# Side-chain preferences at a nanobody interface with a DUF503 protein

The target is a DUF503 domain-containing protein from an unclassified Fusibacter, possibly a single domain of it: MEEDLMTIAVMTVILYTPMCHDLKCKRRIVKSTKDKLSGHFNVSVAECDYHEDYHRALIGIAMIGSDARYLEAKIQTVINFLEKTVTVDFDIVEQTIEKW

The starting binder is a 121-residue nanobody: EVQLVESGGGTVQPGGSLRLSCEVSGTGIRVLYAGWDRQAPGKQRELVATITSSGRTNYADSVKGRFAISRDKDKNTVYLEMNNLKPEDTAVYYCDVIVLFLLTRRLQVSWGQGTQVTVSS

The site spans target strands bearing Ile14, Tyr16, Arg56, Asp91, Val93 and Glu94, and loops bearing Pro18 and Asp89. Numbering is sequential along each chain and follows no antibody scheme. All structures, gains and losses described here are computed estimates, not measurements. Each variant is made from, and compared with, the parent sequence, meaning the best design up to that point.

## The CDR loops against the target strands

Relative to the parent sequence, p.Leu32Tyr with p.Ile98Val makes the predicted interaction weaker. Binder Leu32 in CDR1 only grazes target Tyr16, Asp91 and Val93, while Ile98 in CDR3 packs against target Ile14 and Arg56. The variant cannot be placed reliably, so neither the larger nor the smaller side chain can be singled out.

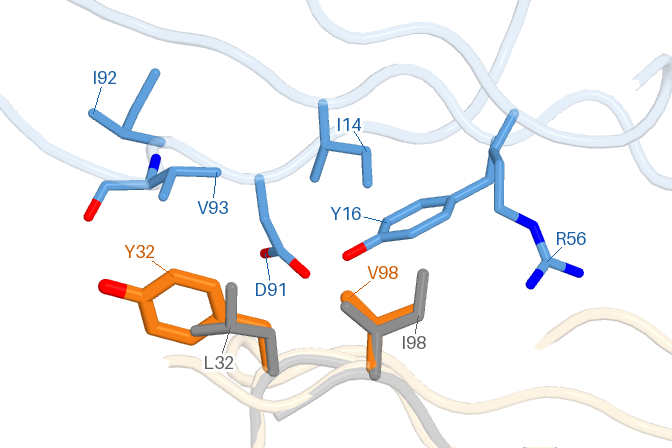
Mutations p.Leu32Tyr and p.Ile98Val, laid onto the parent's pose near target Ile14, Tyr16 and Val93, with old side chains gray, new ones orange and target residues blue. Dashes in these pictures mark polar contacts in a single prediction; the text goes by what most predictions agree on, which may be fewer bonds.

With p.Leu107Ile applied, modelled binding is reduced. Binder Leu107 in CDR3 rests on target Val93, and its replacement leaves the pose uncertain. Because isoleucine is equally large and also hydrophobic, the position of the branch may matter.

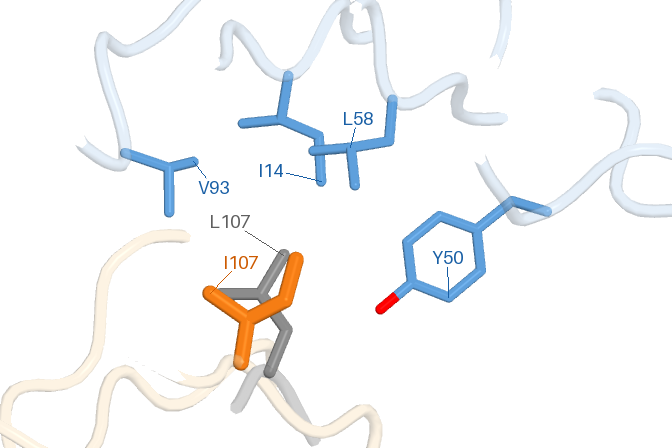
Mutation p.Leu107Ile beside target Ile14, Tyr50 and Val93.

On this prediction, p.Thr52Phe, p.Ser53Tyr and p.Val109Tyr together would make binding weaker. In CDR2, Thr52 lies against target Tyr16 and Asp89, and Ser53 hydrogen-bonds to target Asp91. Val109 in CDR3 skims target Tyr50 and Arg56. The added rings may crowd the interface, but no dependable pose shows this.

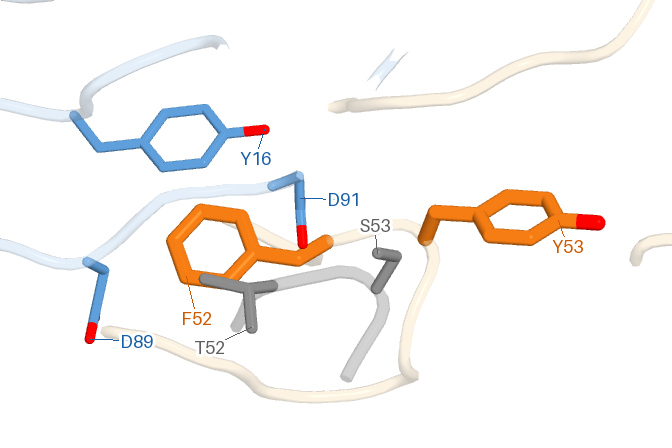
Mutations p.Thr52Phe and p.Ser53Tyr beside target Tyr16, Asp89 and Asp91.

The combination of p.Leu32Tyr, p.Ser53Tyr and p.Ile98Trp reads as a predicted loss for binding. Bulky aromatics replace both the serine that bonds to target Asp91 and the isoleucine on target Ile14. The binder's placement is again unresolved, and so is the cause.

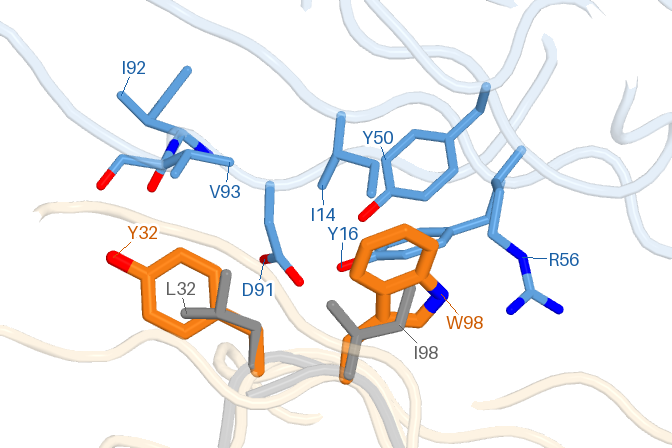
Mutations p.Leu32Tyr and p.Ile98Trp, laid onto the parent's pose near target Ile14, Tyr16, Arg56 and Val93.

Against the parent sequence, p.Tyr33Val, p.Arg105Asn and p.Val109Phe weaken the computed interaction. They remove the CDR1 ring that lies on target Tyr16 and the CDR3 charge paired with target Glu94, while enlarging binder position 109. No trustworthy pose emerges to separate these effects.

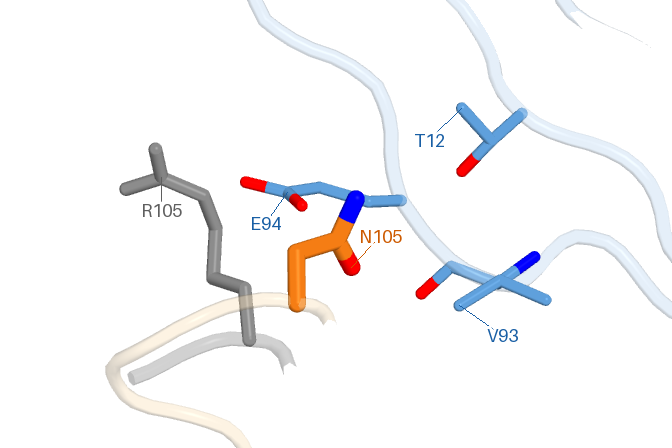
Mutation p.Arg105Asn, laid onto the parent's pose near target Val93 and Glu94.

With p.Arg105Asn applied alone, binding is also expected to fall. Although the new pose is uncertain, the arginine is now isolated as useful. Asparagine is short and neutral, so it cannot reproduce the salt bridge to target Glu94 and probably loses the packing too.

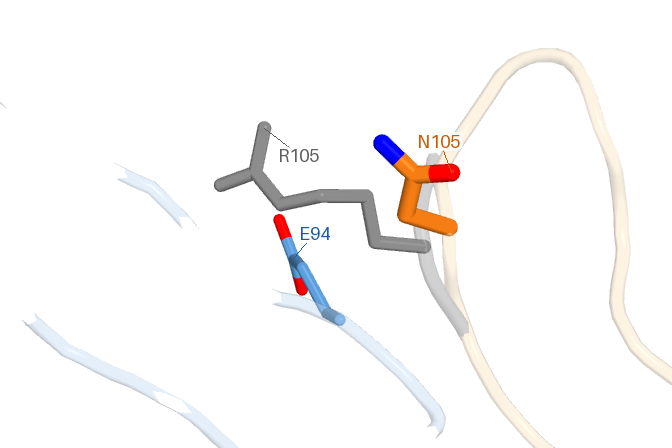
Mutation p.Arg105Asn beside target Glu94.

## The acidic edge and the surface around target Tyr16

In the model, p.Ser54Arg with p.Asn58Tyr would make binding much stronger. In CDR2, Ser54 scarcely reaches target Asp91, whereas arginine extends to a salt bridge with target Glu83. Binder position 58 exchanges a hydrogen bond to target Asp89 for ring packing on target Pro18 and Met19. Framework Leu47 gains contact with target His55, and binder Ser53 loses its backbone hydrogen bond to Asp91. Charge pairing and nonpolar burial plausibly both help, though their shares are unknown. Both mutations enter the parent sequence.

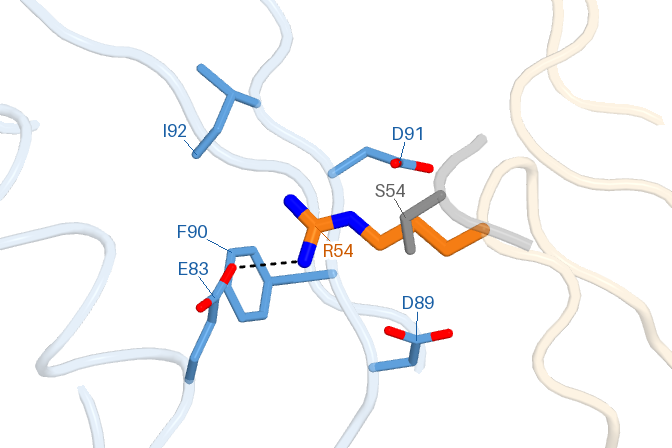
Mutation p.Ser54Arg beside target Glu83, Asp89 and Asp91.

The pair p.Ile98Asp and p.Arg105Tyr amounts to a computed loss. Binder Asp98 forms a salt bridge with target Arg56 but gives up the packing on Ile14 and Tyr16. Binder Tyr105 still lies on target Glu94, without the arginine's hydrogen bond to the Val93 backbone. That missing bond, or the cost of burying a carboxylate, may outweigh the new ion pair.

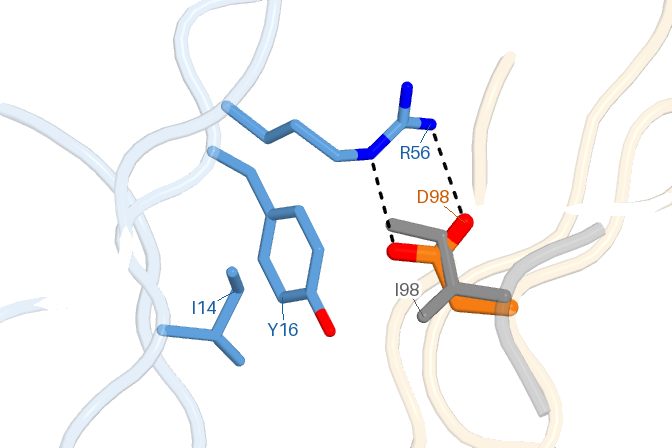
Mutation p.Ile98Asp beside target Ile14, Tyr16 and Arg56.

Compared with the parent sequence, p.Leu32Tyr, p.Tyr33Lys and p.Arg56Tyr make the predicted interaction far weaker. The binder loses its ring on target Tyr16, and its own Arg56 in CDR2 is no longer available to lie against target Asp89. Either could be costly, but the complex is too uncertain to tell.

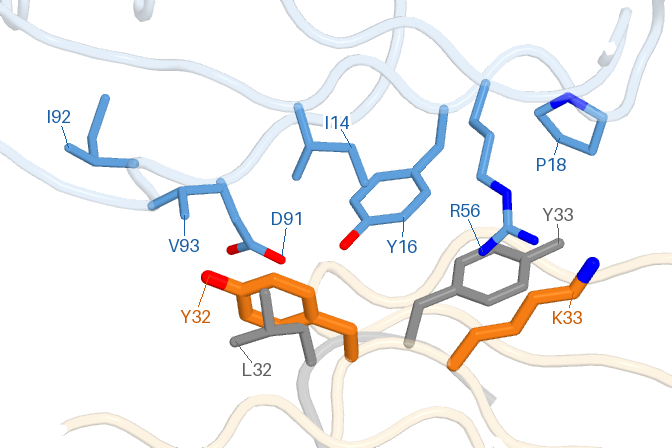
Mutations p.Leu32Tyr and p.Tyr33Lys beside target Tyr16, Pro18 and Asp91.

With p.Leu107Val and p.Val109Pro applied, modelled binding is sharply reduced. The shorter binder Val107 keeps target Val93 but lets go of Tyr50, which Pro109 now only brushes. Both mutations thus withdraw from the same ring, and proline may also distort the CDR3 backbone.

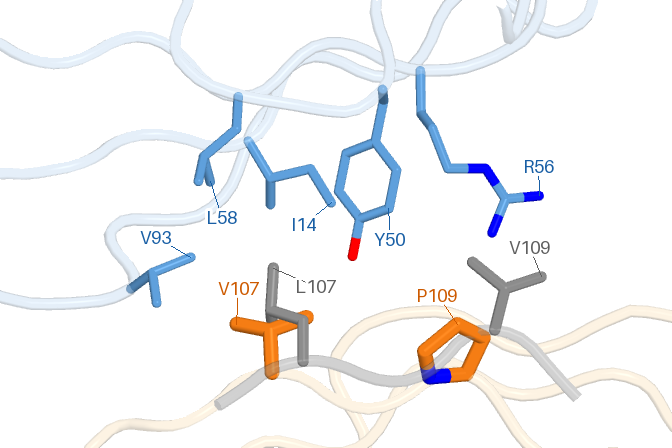
Mutations p.Leu107Val and p.Val109Pro beside target Tyr50, Arg56 and Val93.

By this estimate, p.Leu32Phe, p.Ser53Tyr and p.Tyr58Arg would make binding weaker. Binder Phe32 packs on target Asp91 and Val93, Tyr53 packs on Asp91 with a backbone hydrogen bond, and Arg58 pairs with target Asp89. However, binder position 58 leaves target Pro18 and Met19, Leu47 leaves His55, and Ile98 leaves Ile14. The salt bridge between binder Asp96 and target Arg56 also breaks. Gains along the acidic edge apparently fail to repay losses across the rest of the site.

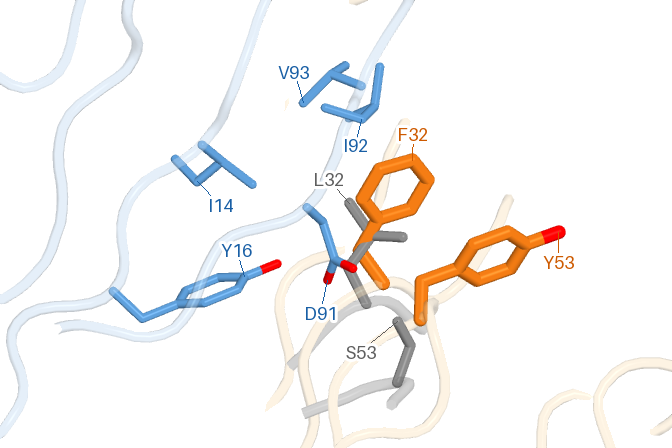
Mutations p.Leu32Phe and p.Ser53Tyr beside target Tyr16, Asp91 and Val93.

Taken together, p.Arg56Lys and p.Tyr58Val are a large predicted loss. Lysine keeps the charge near target Asp89 but lacks the flat guanidinium group, and valine offers target Pro18 and Met19 less surface than tyrosine. These explanations remain tentative because no reliable pose is found.

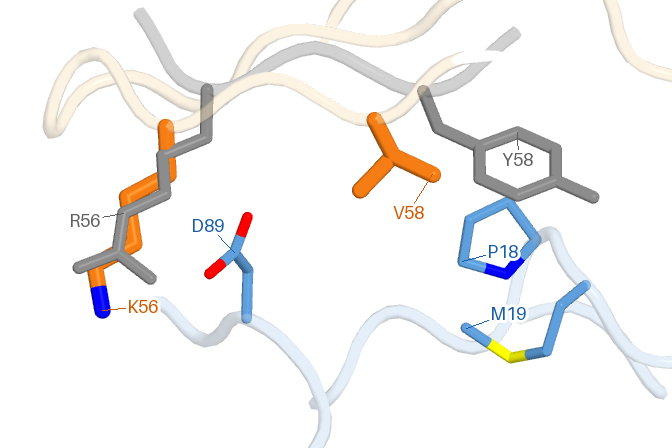
Mutations p.Arg56Lys and p.Tyr58Val beside target Pro18, Met19 and Asp89.

## CDR3 near target Arg56 and Tyr50

Relative to the parent sequence, p.Ile98Thr makes the predicted interaction stronger. Binder Ile98 packs on target Ile14, Tyr16 and Arg56, whereas threonine only lightly meets Ile14 and Arg56. Meanwhile, binder Leu107 gains target Ile14 and Val109 gains target Arg56. A smaller, polar but uncharged residue may let its neighbours settle closer, since its own contacts do not explain the gain. The mutation is carried forward.

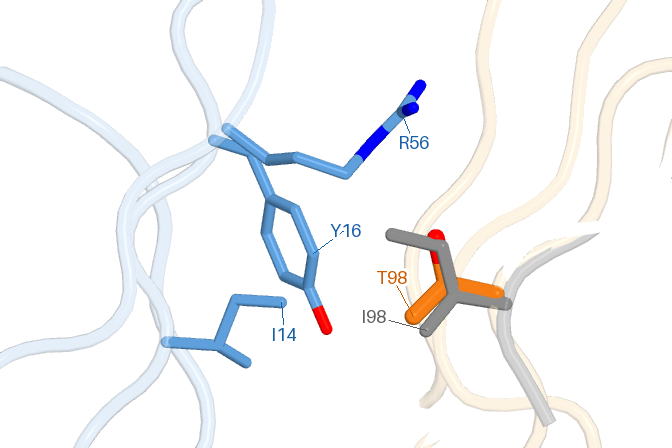
Mutation p.Ile98Thr beside target Ile14, Tyr16 and Arg56.

With p.Asp96Leu and p.Thr98Ser applied, computed binding is greatly reduced. Leucine cannot replace the salt bridge from binder Asp96 in CDR3 to target Arg56, and serine lacks threonine's methyl group. The lost charge is a plausible cause, but it is not isolated and the pose is doubtful.

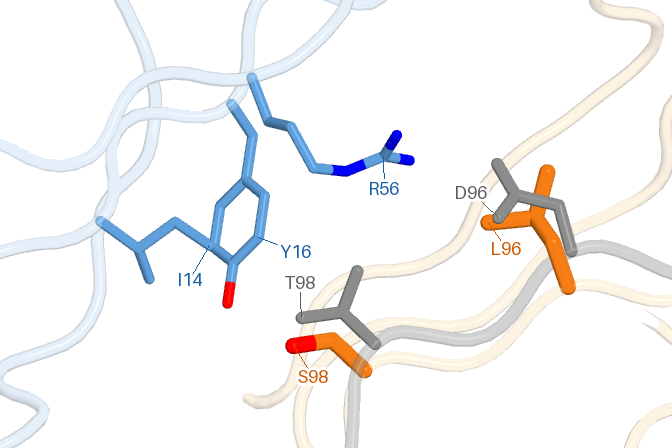
Mutations p.Asp96Leu and p.Thr98Ser beside target Ile14, Tyr16 and Arg56.

On this prediction, p.Asp96Trp with p.Leu107Ile would make binding far weaker. Binder Trp96 finds no stable contact in place of the salt bridge. Ile107 retains target Ile14, Tyr50 and Val93 and adds a backbone hydrogen bond to Tyr50. The whole binder shifts, gaining contacts at target Val93 and Asp91 while binder Leu47, Arg56 and Tyr58 lose target His55, Asp89 and Pro18, respectively. This fits an anchoring role for Asp96, although p.Leu107Ile was itself unfavorable in the starting design.

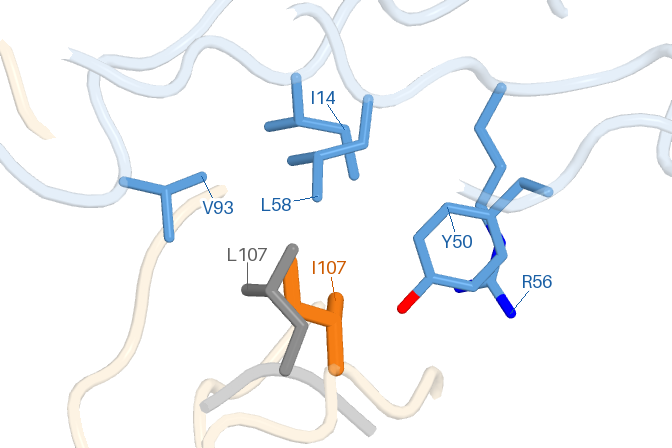
Mutation p.Leu107Ile beside target Ile14, Tyr50 and Val93.

## CDR2 and the target loops

The set p.Thr50Val, p.Thr52Ile and p.Val109Ser is a predicted gain for binding. In CDR2, Val50 packs on target Pro18, which threonine hardly reached, and Ile52 covers target Tyr16 as well as Asp89. Binder Ser109 gives up target Arg56 but adds a hydrogen bond to its packing on target Tyr50. Binder Tyr33 now meets target Arg56 and Arg54 pairs with target Asp91, while Leu107 loses target Ile14. Nonpolar groups facing rings and a hydroxyl facing a hydrogen-bond partner are a plausible match, though no mutation can be credited separately. All three join the parent sequence.

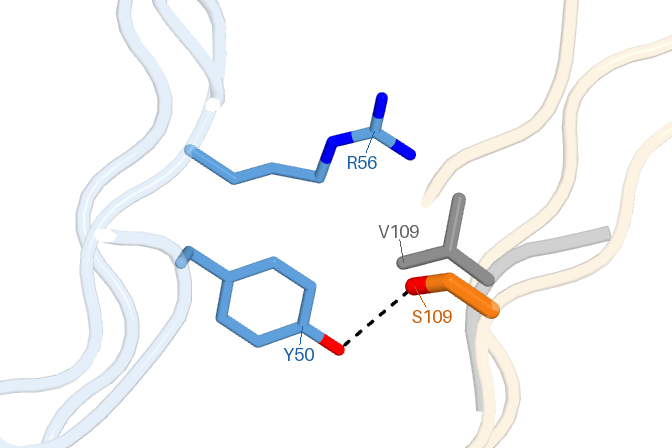
Mutation p.Val109Ser beside target Tyr50 and Arg56.

Against this parent sequence, p.Ser53Gln, p.Arg54Tyr and p.Tyr58Asn make the modelled interaction weaker. Binder Gln53 preserves the hydrogen bond to target Asp91, but Tyr54 forfeits the salt bridge and makes no lasting contact. Binder Asn58 still touches target Pro18, without the hydrogen bond that Tyr58 makes to target Asp89 in this parent. The lost polar interactions probably account for the decline.

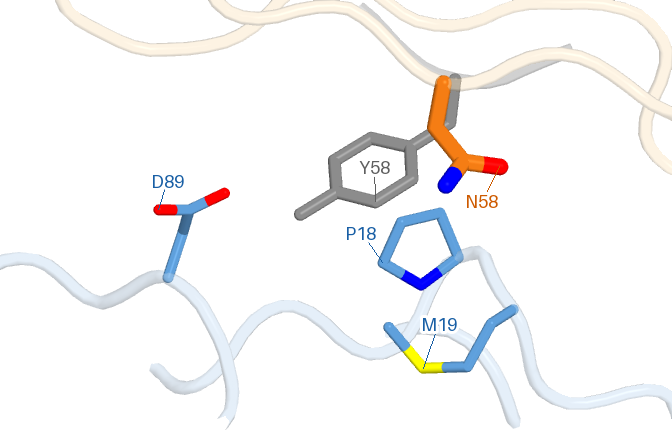
Mutation p.Tyr58Asn beside target Pro18, Met19 and Asp89.

## The assembled interface

The best design overall carries p.Thr50Val, p.Thr52Ile, p.Ser54Arg, p.Asn58Tyr, p.Ile98Thr and p.Val109Ser. It is predicted to bind far better than the starting nanobody, and its interface is modelled with confidence.

Its sequence is: EVQLVESGGGTVQPGGSLRLSCEVSGTGIRVLYAGWDRQAPGKQRELVAVIISRGRTYYADSVKGRFAISRDKDKNTVYLEMNNLKPEDTAVYYCDVTVLFLLTRRLQSSWGQGTQVTVSS

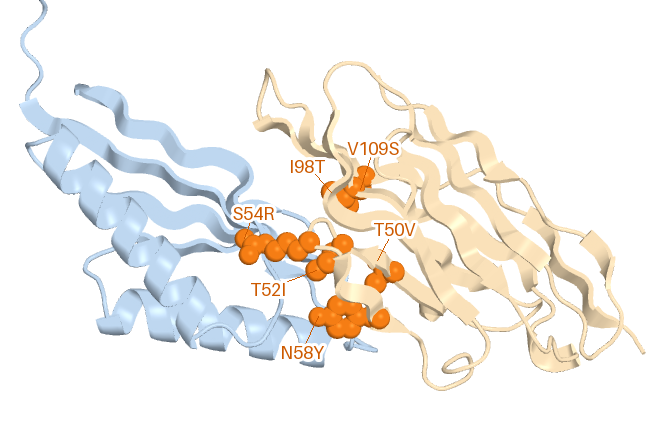
The whole final complex, with the target pale blue, the binder pale orange and side chains that differ from the start as orange spheres.

The predictions favor a binder that covers target Tyr16 and Pro18 with aromatic and aliphatic side chains, here Tyr33, Leu47, Val50, Ile52 and Tyr58. Around these, they favor complementary charge and hydrogen bonding. Binder Arg54 and Ser53 address target Asp91, binder Arg56 and Tyr58 address target Asp89, and binder Arg105 reaches target Glu94 and the Val93 backbone. Target Arg56 is best met by an acid at binder position 96 and a small, neutral threonine at 98, which hydrogen-bonds to it in the final model. Leucine at binder position 107 suits target Val93, and serine at 109 suits target Tyr50.

The clearest changes to avoid, because each is tested alone, are asparagine at binder position 105 and isoleucine at 107. Combined mutations also argue, less directly, against removing Asp96, Tyr33, Tyr58 or the CDR2 arginines, and against aromatics at binder positions 32 and 53 or proline at 109. In these models, a new salt bridge does not compensate when established contacts are lost across the site.